# Designing a minibinder against AP complex subunit sigma

A binder that covers exposed nonpolar side chains has to fit their shape while accommodating the polar groups among them. On AP complex subunit sigma from Neognathae, the site spans a helix and neighboring strands, where leucines and aromatic rings lie beside charged residues. The starting binder is a 72-residue protein with four helices.

Target sequence: MRFMLLFSRQGKLRLQKWYLATADKDKKKMVRELMQVVLARKPKMCSFLEWRDLKVVYKRYASLYFCCAIEGQDNELITLELIHRYVELLDKYFGSGLGQPEVNPKPP

Starting binder: GEEEEAARIEGLLQFNVNAISTLYEAVNAGDEDETEEEKLARFENSPEYKELIEQIASMSPEDRAIVREFLR

All structures and effects on binding described here are computed, and none is measured. Each design is compared with its parent, the best design up to that point. Mutations always refer to the binder.

## Design 1: E10→R/R68→K

The pair E10→R/R68→K is a predicted loss for binding. In the parent, E10 on helix 1 grazes target R14 and L15, while R68 on helix 4 packs against target L90 and forms a salt bridge with D91. The variant has no reliable pose. Repulsion between the new arginine and target R14, or poorer pairing of lysine with D91, could be responsible. The parent is kept.

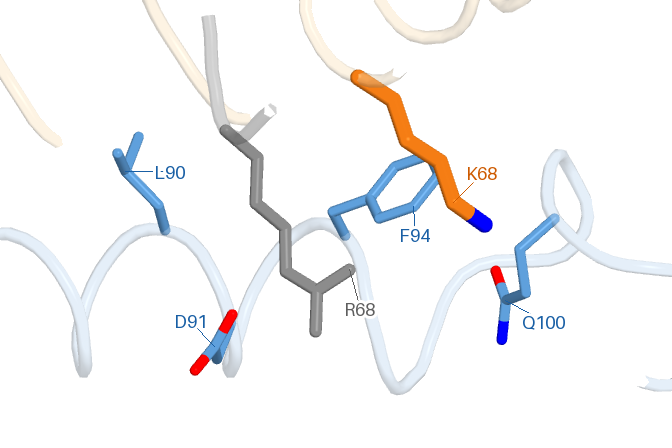
R68→K, overlaid on the parent's pose near target L90, D91 and F94, with the old side chain gray, the new one orange and target residues blue. Dashes in these pictures mark polar contacts in a single prediction; the text counts only contacts that most of the models share.

## Design 2: I53→V

Compared with the parent, I53→V gives looser predicted binding. Binder I53, on helix 3, rests against L89 and Y93 of the target helix. Valine is one carbon shorter and may fall short of that surface, although its placement is too uncertain to confirm this. Isoleucine stays.

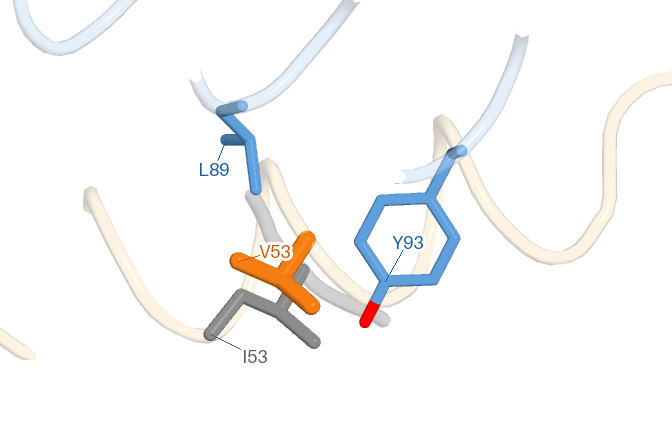
I53→V beside target L89 and Y93.

## Design 3: E10→D

Given E10→D, binding is expected to improve. Glutamate only brushes target R14 and L15, and aspartate makes no persistent contact, while binder L40 loses its packing on target I78. These contacts do not explain the gain, though the mutation does preserve a negative charge near target R14. This design becomes the parent.

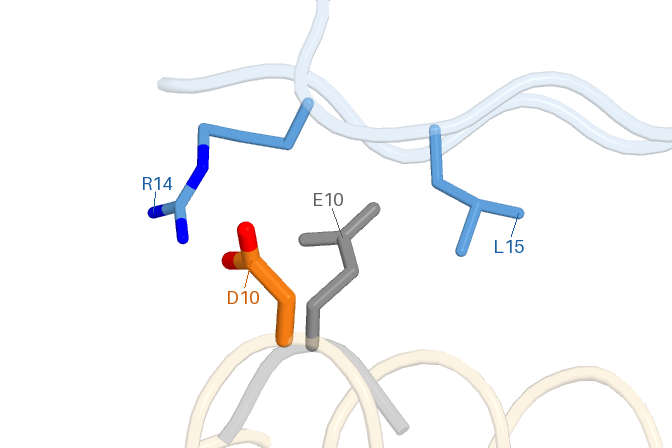
E10→D near target R14 and L15.

## Design 4: F15→V/V17→W

The combination F15→V/V17→W marks a large predicted regression. Both positions lie on helix 1. Binder F15 merely skims target Y86, whereas V17 nestles among target M4, L6, L15, K17 and F66. The variant cannot be placed reliably. Crowding by the bulky tryptophan is a plausible cause, but the two mutations are not tested separately. Neither is retained.

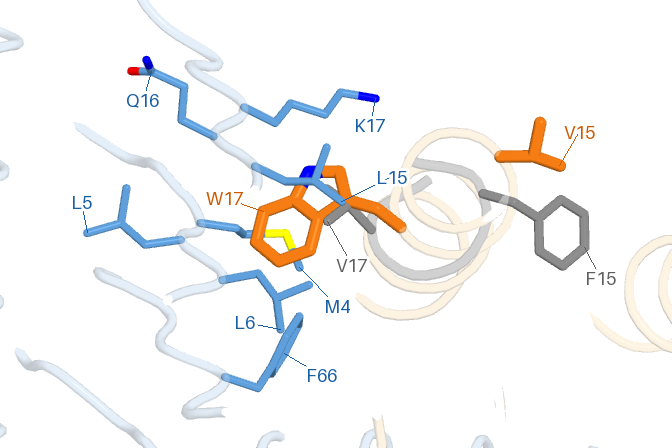
F15→V/V17→W, with target M4, L6, L15, K17 and F66.

## Design 5: R68→Y

For predicted binding, R68→Y is detrimental. Tyrosine still packs on target L90 and D91, but trades contact with F94 for G95, and the salt bridge to D91 becomes a hydrogen bond. Elsewhere, binder V27 and K39 lose target I78. Since the design with lysine here also fares worse, arginine's reach and charged, planar tip may matter together. R68 remains.

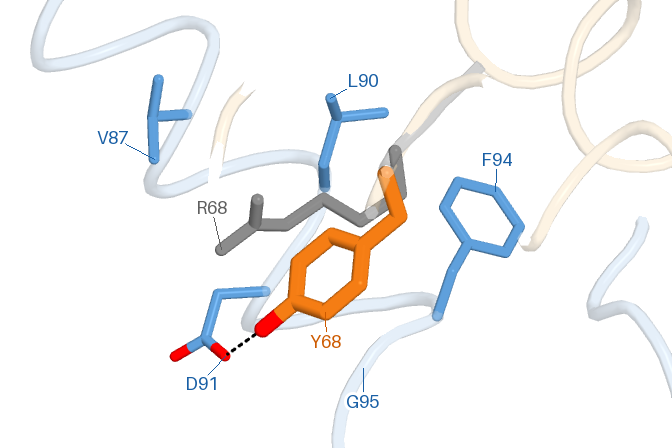
R68→Y among target L90, D91, F94 and G95.

## Design 6: Q14→L/P61→K

The pair Q14→L/P61→K appears to make little difference to predicted binding. On helix 1, leucine lies against target L15 just as glutamine does. On helix 4, neither proline nor lysine at position 61 holds a contact. The added hydrophobicity and charge seem to find no new partners, and the parent is unchanged.

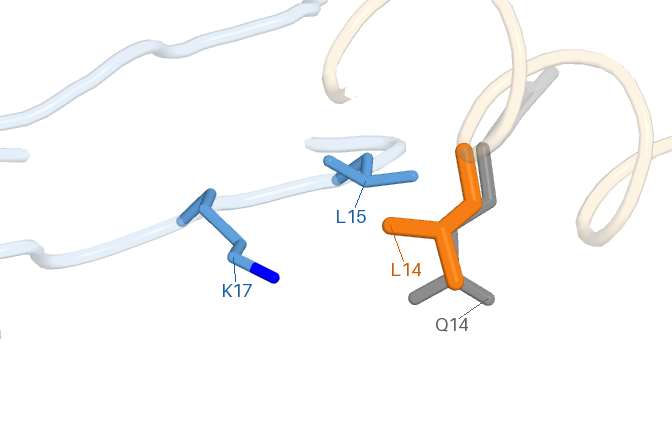
Q14→L next to target L15 and K17.

## Design 7: R64→Y

Relative to the parent, R64→Y produces roughly equivalent computed binding. Arginine, on helix 4, packs against target F94. Tyrosine keeps this contact, adds target L90 and hydrogen-bonds to D91. However, binder R68 loses target L90, Y24 loses T79 and L40 loses E81, so gains and losses may cancel. The mutation is not carried forward.

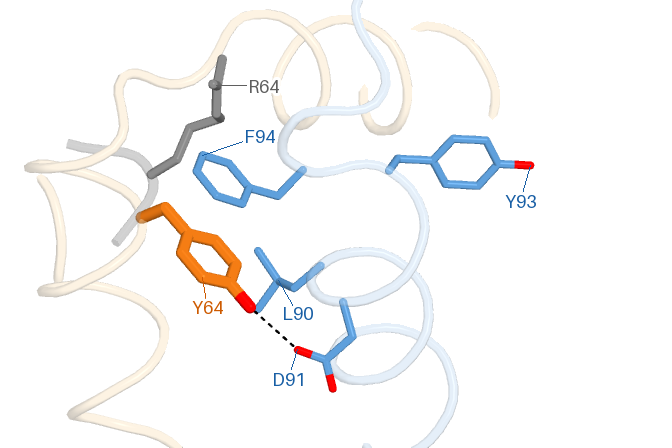
R64→Y with target L90, D91, Y93 and F94.

## Design 8: I20→G

With I20→G, binding is expected to be greatly diminished. Binder I20 projects from helix 1 between the target's strand residues M4 and F66 and its helix residues I83 and Y86. The glycine variant has no dependable pose. Removing the side chain probably leaves a hydrophobic cavity, and glycine's flexibility may also weaken the binder's helix. I20 is kept.

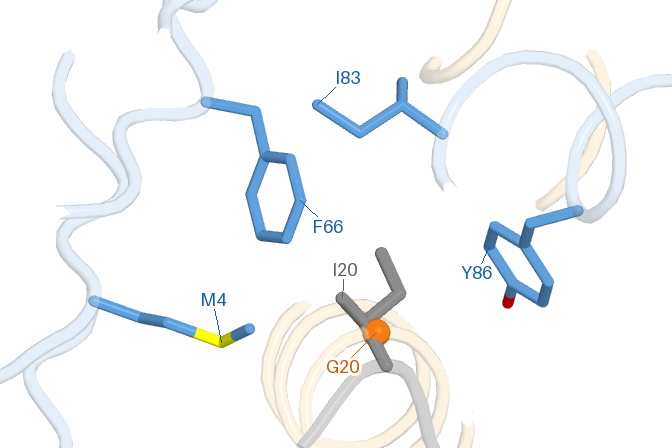
I20→G amid target M4, F66, I83 and Y86.

## Design 9: P61→I

P61→I registers essentially no predicted change from the parent. Isoleucine, like proline and lysine at this position, makes no lasting contact with the target. A nonpolar side chain presumably offers little unless it has a surface to cover. Proline stays.

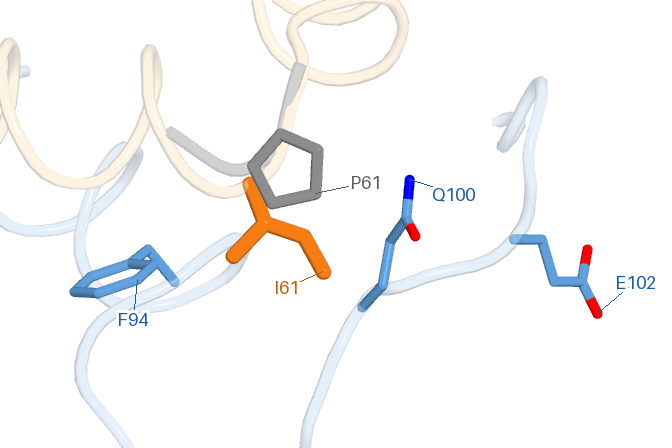
P61→I in the vicinity of target F94, Q100 and E102.

## Design 10: K39→E/Y49→F

The combination K39→E/Y49→F is unfavorable for modelled binding. Binder K39, on helix 2, lies against target I78, a contact glutamate does not maintain. On helix 3, phenylalanine keeps tyrosine's contact with target L89 and adds Y93. Meanwhile, binder V27 loses target I78 and L82. Poorer coverage around I78 may outweigh the added packing, though neither mutation can be blamed alone. Both are dropped.

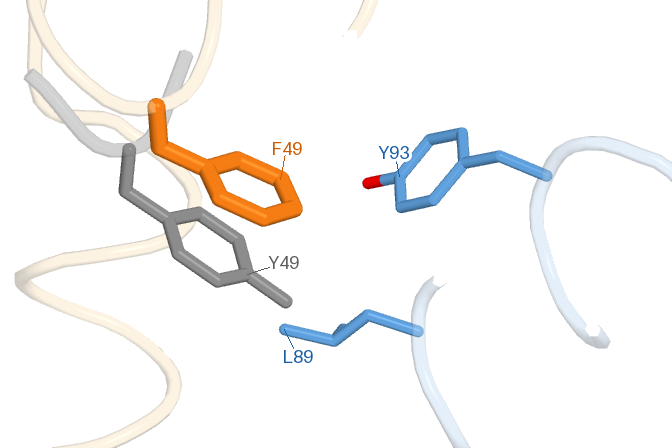
Y49→F against target L89 and Y93.

## Design 11: L52→E

L52→E reads as a loss for predicted binding. Leucine, on helix 3, packs against target Y86, while glutamate has no stable contact. Binder L23 also loses Y86, and I20 loses target I83. A carboxylate is costly to remove from water, so it likely unsettles this nonpolar cluster. The parent stands.

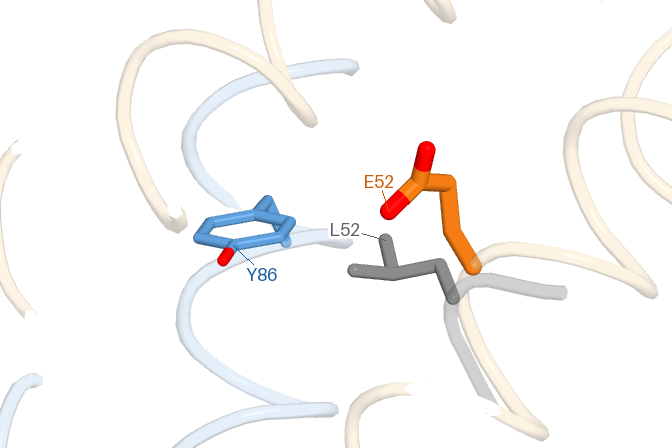
L52→E beside target Y86.

## Design 12: L13→I

Against the parent, L13→I yields weaker predicted binding. Leucine, on helix 1, reaches target L6, R14 and L15, but isoleucine retains only L15. Binder I20 also loses target I83, although L23 gains L82. The isomers are equal in size, which suggests that branching close to the backbone shortens the useful reach across the target's strands. L13 remains.

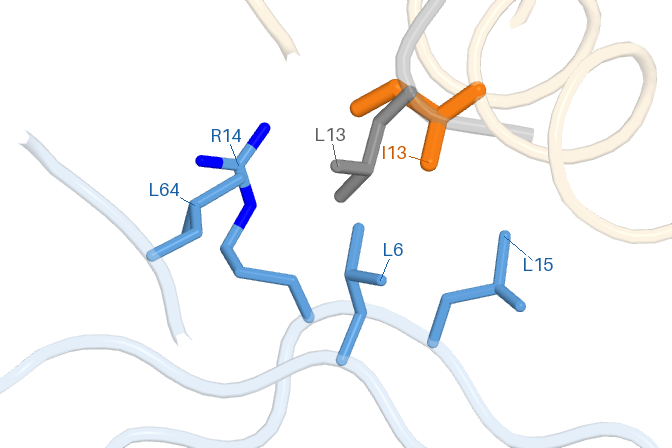
L13→I facing target L6, R14, L15 and L64.

## Design 13: F43→S

Given F43→S, the prediction is for improved binding. Phenylalanine, on helix 2, packs against target L82. Serine gives up that contact, while binder L40 regains target I78. The rigid ring may hinder the seating of helix 2, but the contacts offer only a partial explanation. This design, carrying D10 and S43, is the new parent.

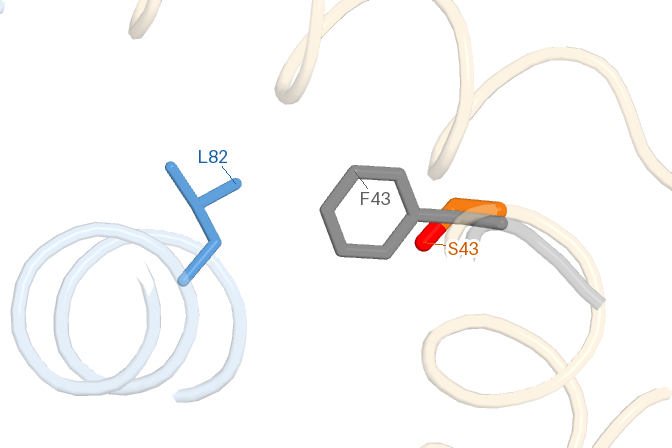
F43→S near target L82.

## Design 14: S43→M/V67→L

The pair S43→M/V67→L is a predicted improvement on the parent. Methionine restores contact with target L82, perhaps because its flexible chain fits where a ring sits awkwardly. On helix 4, leucine packs against target L90 as valine does, with a longer side chain that may fill the space better. Either mutation or both could supply the gain, and both pass into the parent.

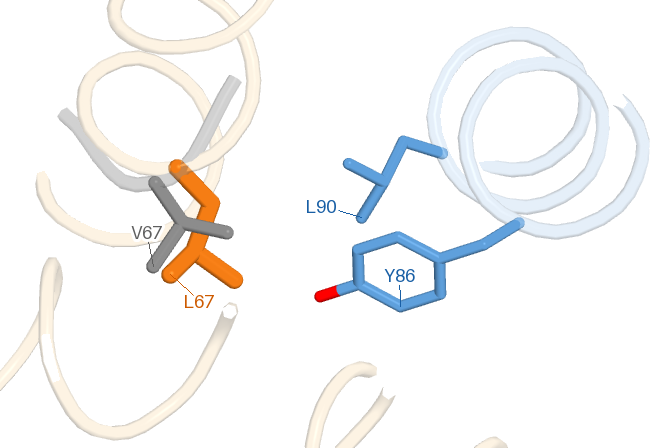
V67→L alongside target Y86 and L90.

## Design 15: L13→A/A57→L

For computed binding, L13→A/A57→L is detrimental. Alanine at position 13 only grazes target L6 and L15, which leucine covers, and binder V17 also loses L6. At position 57 on helix 3, leucine contacts target Y93 just as alanine does. Lost reach at position 13 would agree with the isoleucine result, though L57 may contribute. Neither mutation is kept.

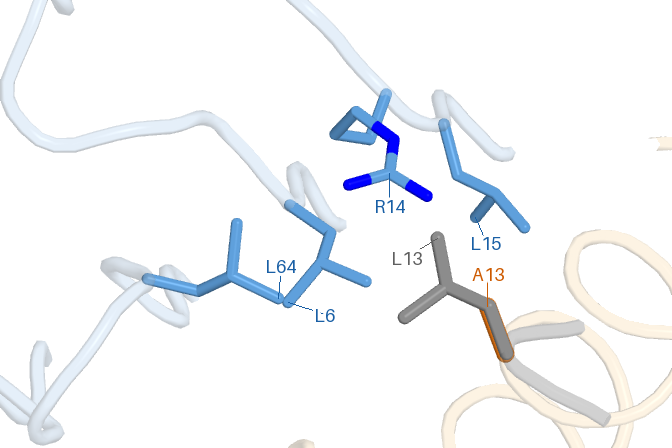
L13→A with target L6, R14, L15 and L64.

## Design 16: L13→F/N16→G

The combination L13→F/N16→G comes out about even in predicted binding. Phenylalanine keeps target L6 and exchanges L15 for R14 and L64. Nearby on helix 1, glycine gives up asparagine's hydrogen bond and packing with target Y86, leaving only glancing contact with Y86 and F66. The ring's coverage might offset that loss, or both changes might be tolerated. The parent is retained.

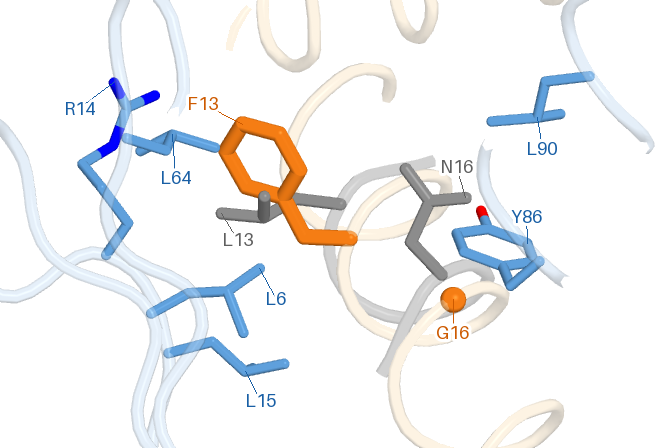
L13→F/N16→G among target L6, R14, L15, L64, Y86 and L90.

## What the target wants from a binder

The best design overall is design 14, which differs from the start by E10→D/F43→M/V67→L. Its predicted binding is far better than the starting binder's, and its interface is modelled with confidence.

Final binder: GEEEEAARIDGLLQFNVNAISTLYEAVNAGDEDETEEEKLARMENSPEYKELIEQIASMSPEDRAILREFLR

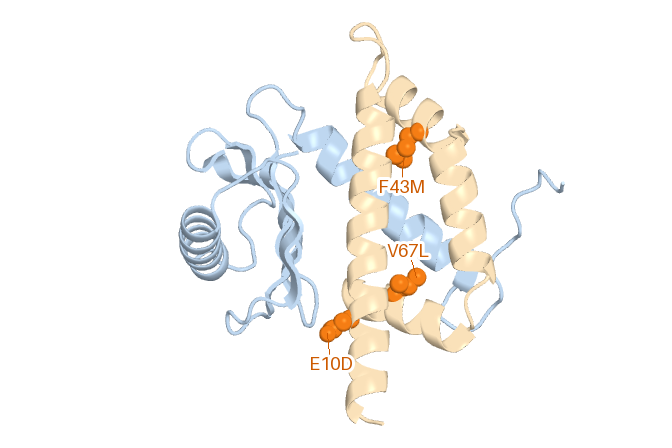
The final complex, with the target pale blue, the binder pale orange and the side chains that differ from the start as orange spheres.

The predictions favor closely fitted nonpolar side chains on helix 1. Binder position 13 seems to need reach toward target L6, position 17 a compact residue among target M4, L6 and F66, and position 20 enough bulk to span the target's strands and helix. Along that target helix, the favored binder residues are L52 against Y86, I53 against L89 and Y93, and, as a pair, M43 against L82 with L67 against L90.

Polar contacts accompany this packing. In the final model, binder D10 forms a salt bridge with target R14, and binder E37 and E44 pair with target R85. Binder N16, N18, S21 and Y24 hydrogen-bond to target Y86, K17, Y19 and D74, respectively, though none is tested alone. Arginine is preferred at binder position 68, even though it ends up packing on target F94 without its initial salt bridge. Binder positions 14, 61 and 64 appear tolerant of the substitutions tried.

The predictions disfavor shrinking binder I20 or I53, placing an acid at 52, and using isoleucine at 13 or tyrosine at 68. Tryptophan at 17, alanine at 13 and charge reversals at 10 or 39 are also suspect, although each appears only alongside another mutation.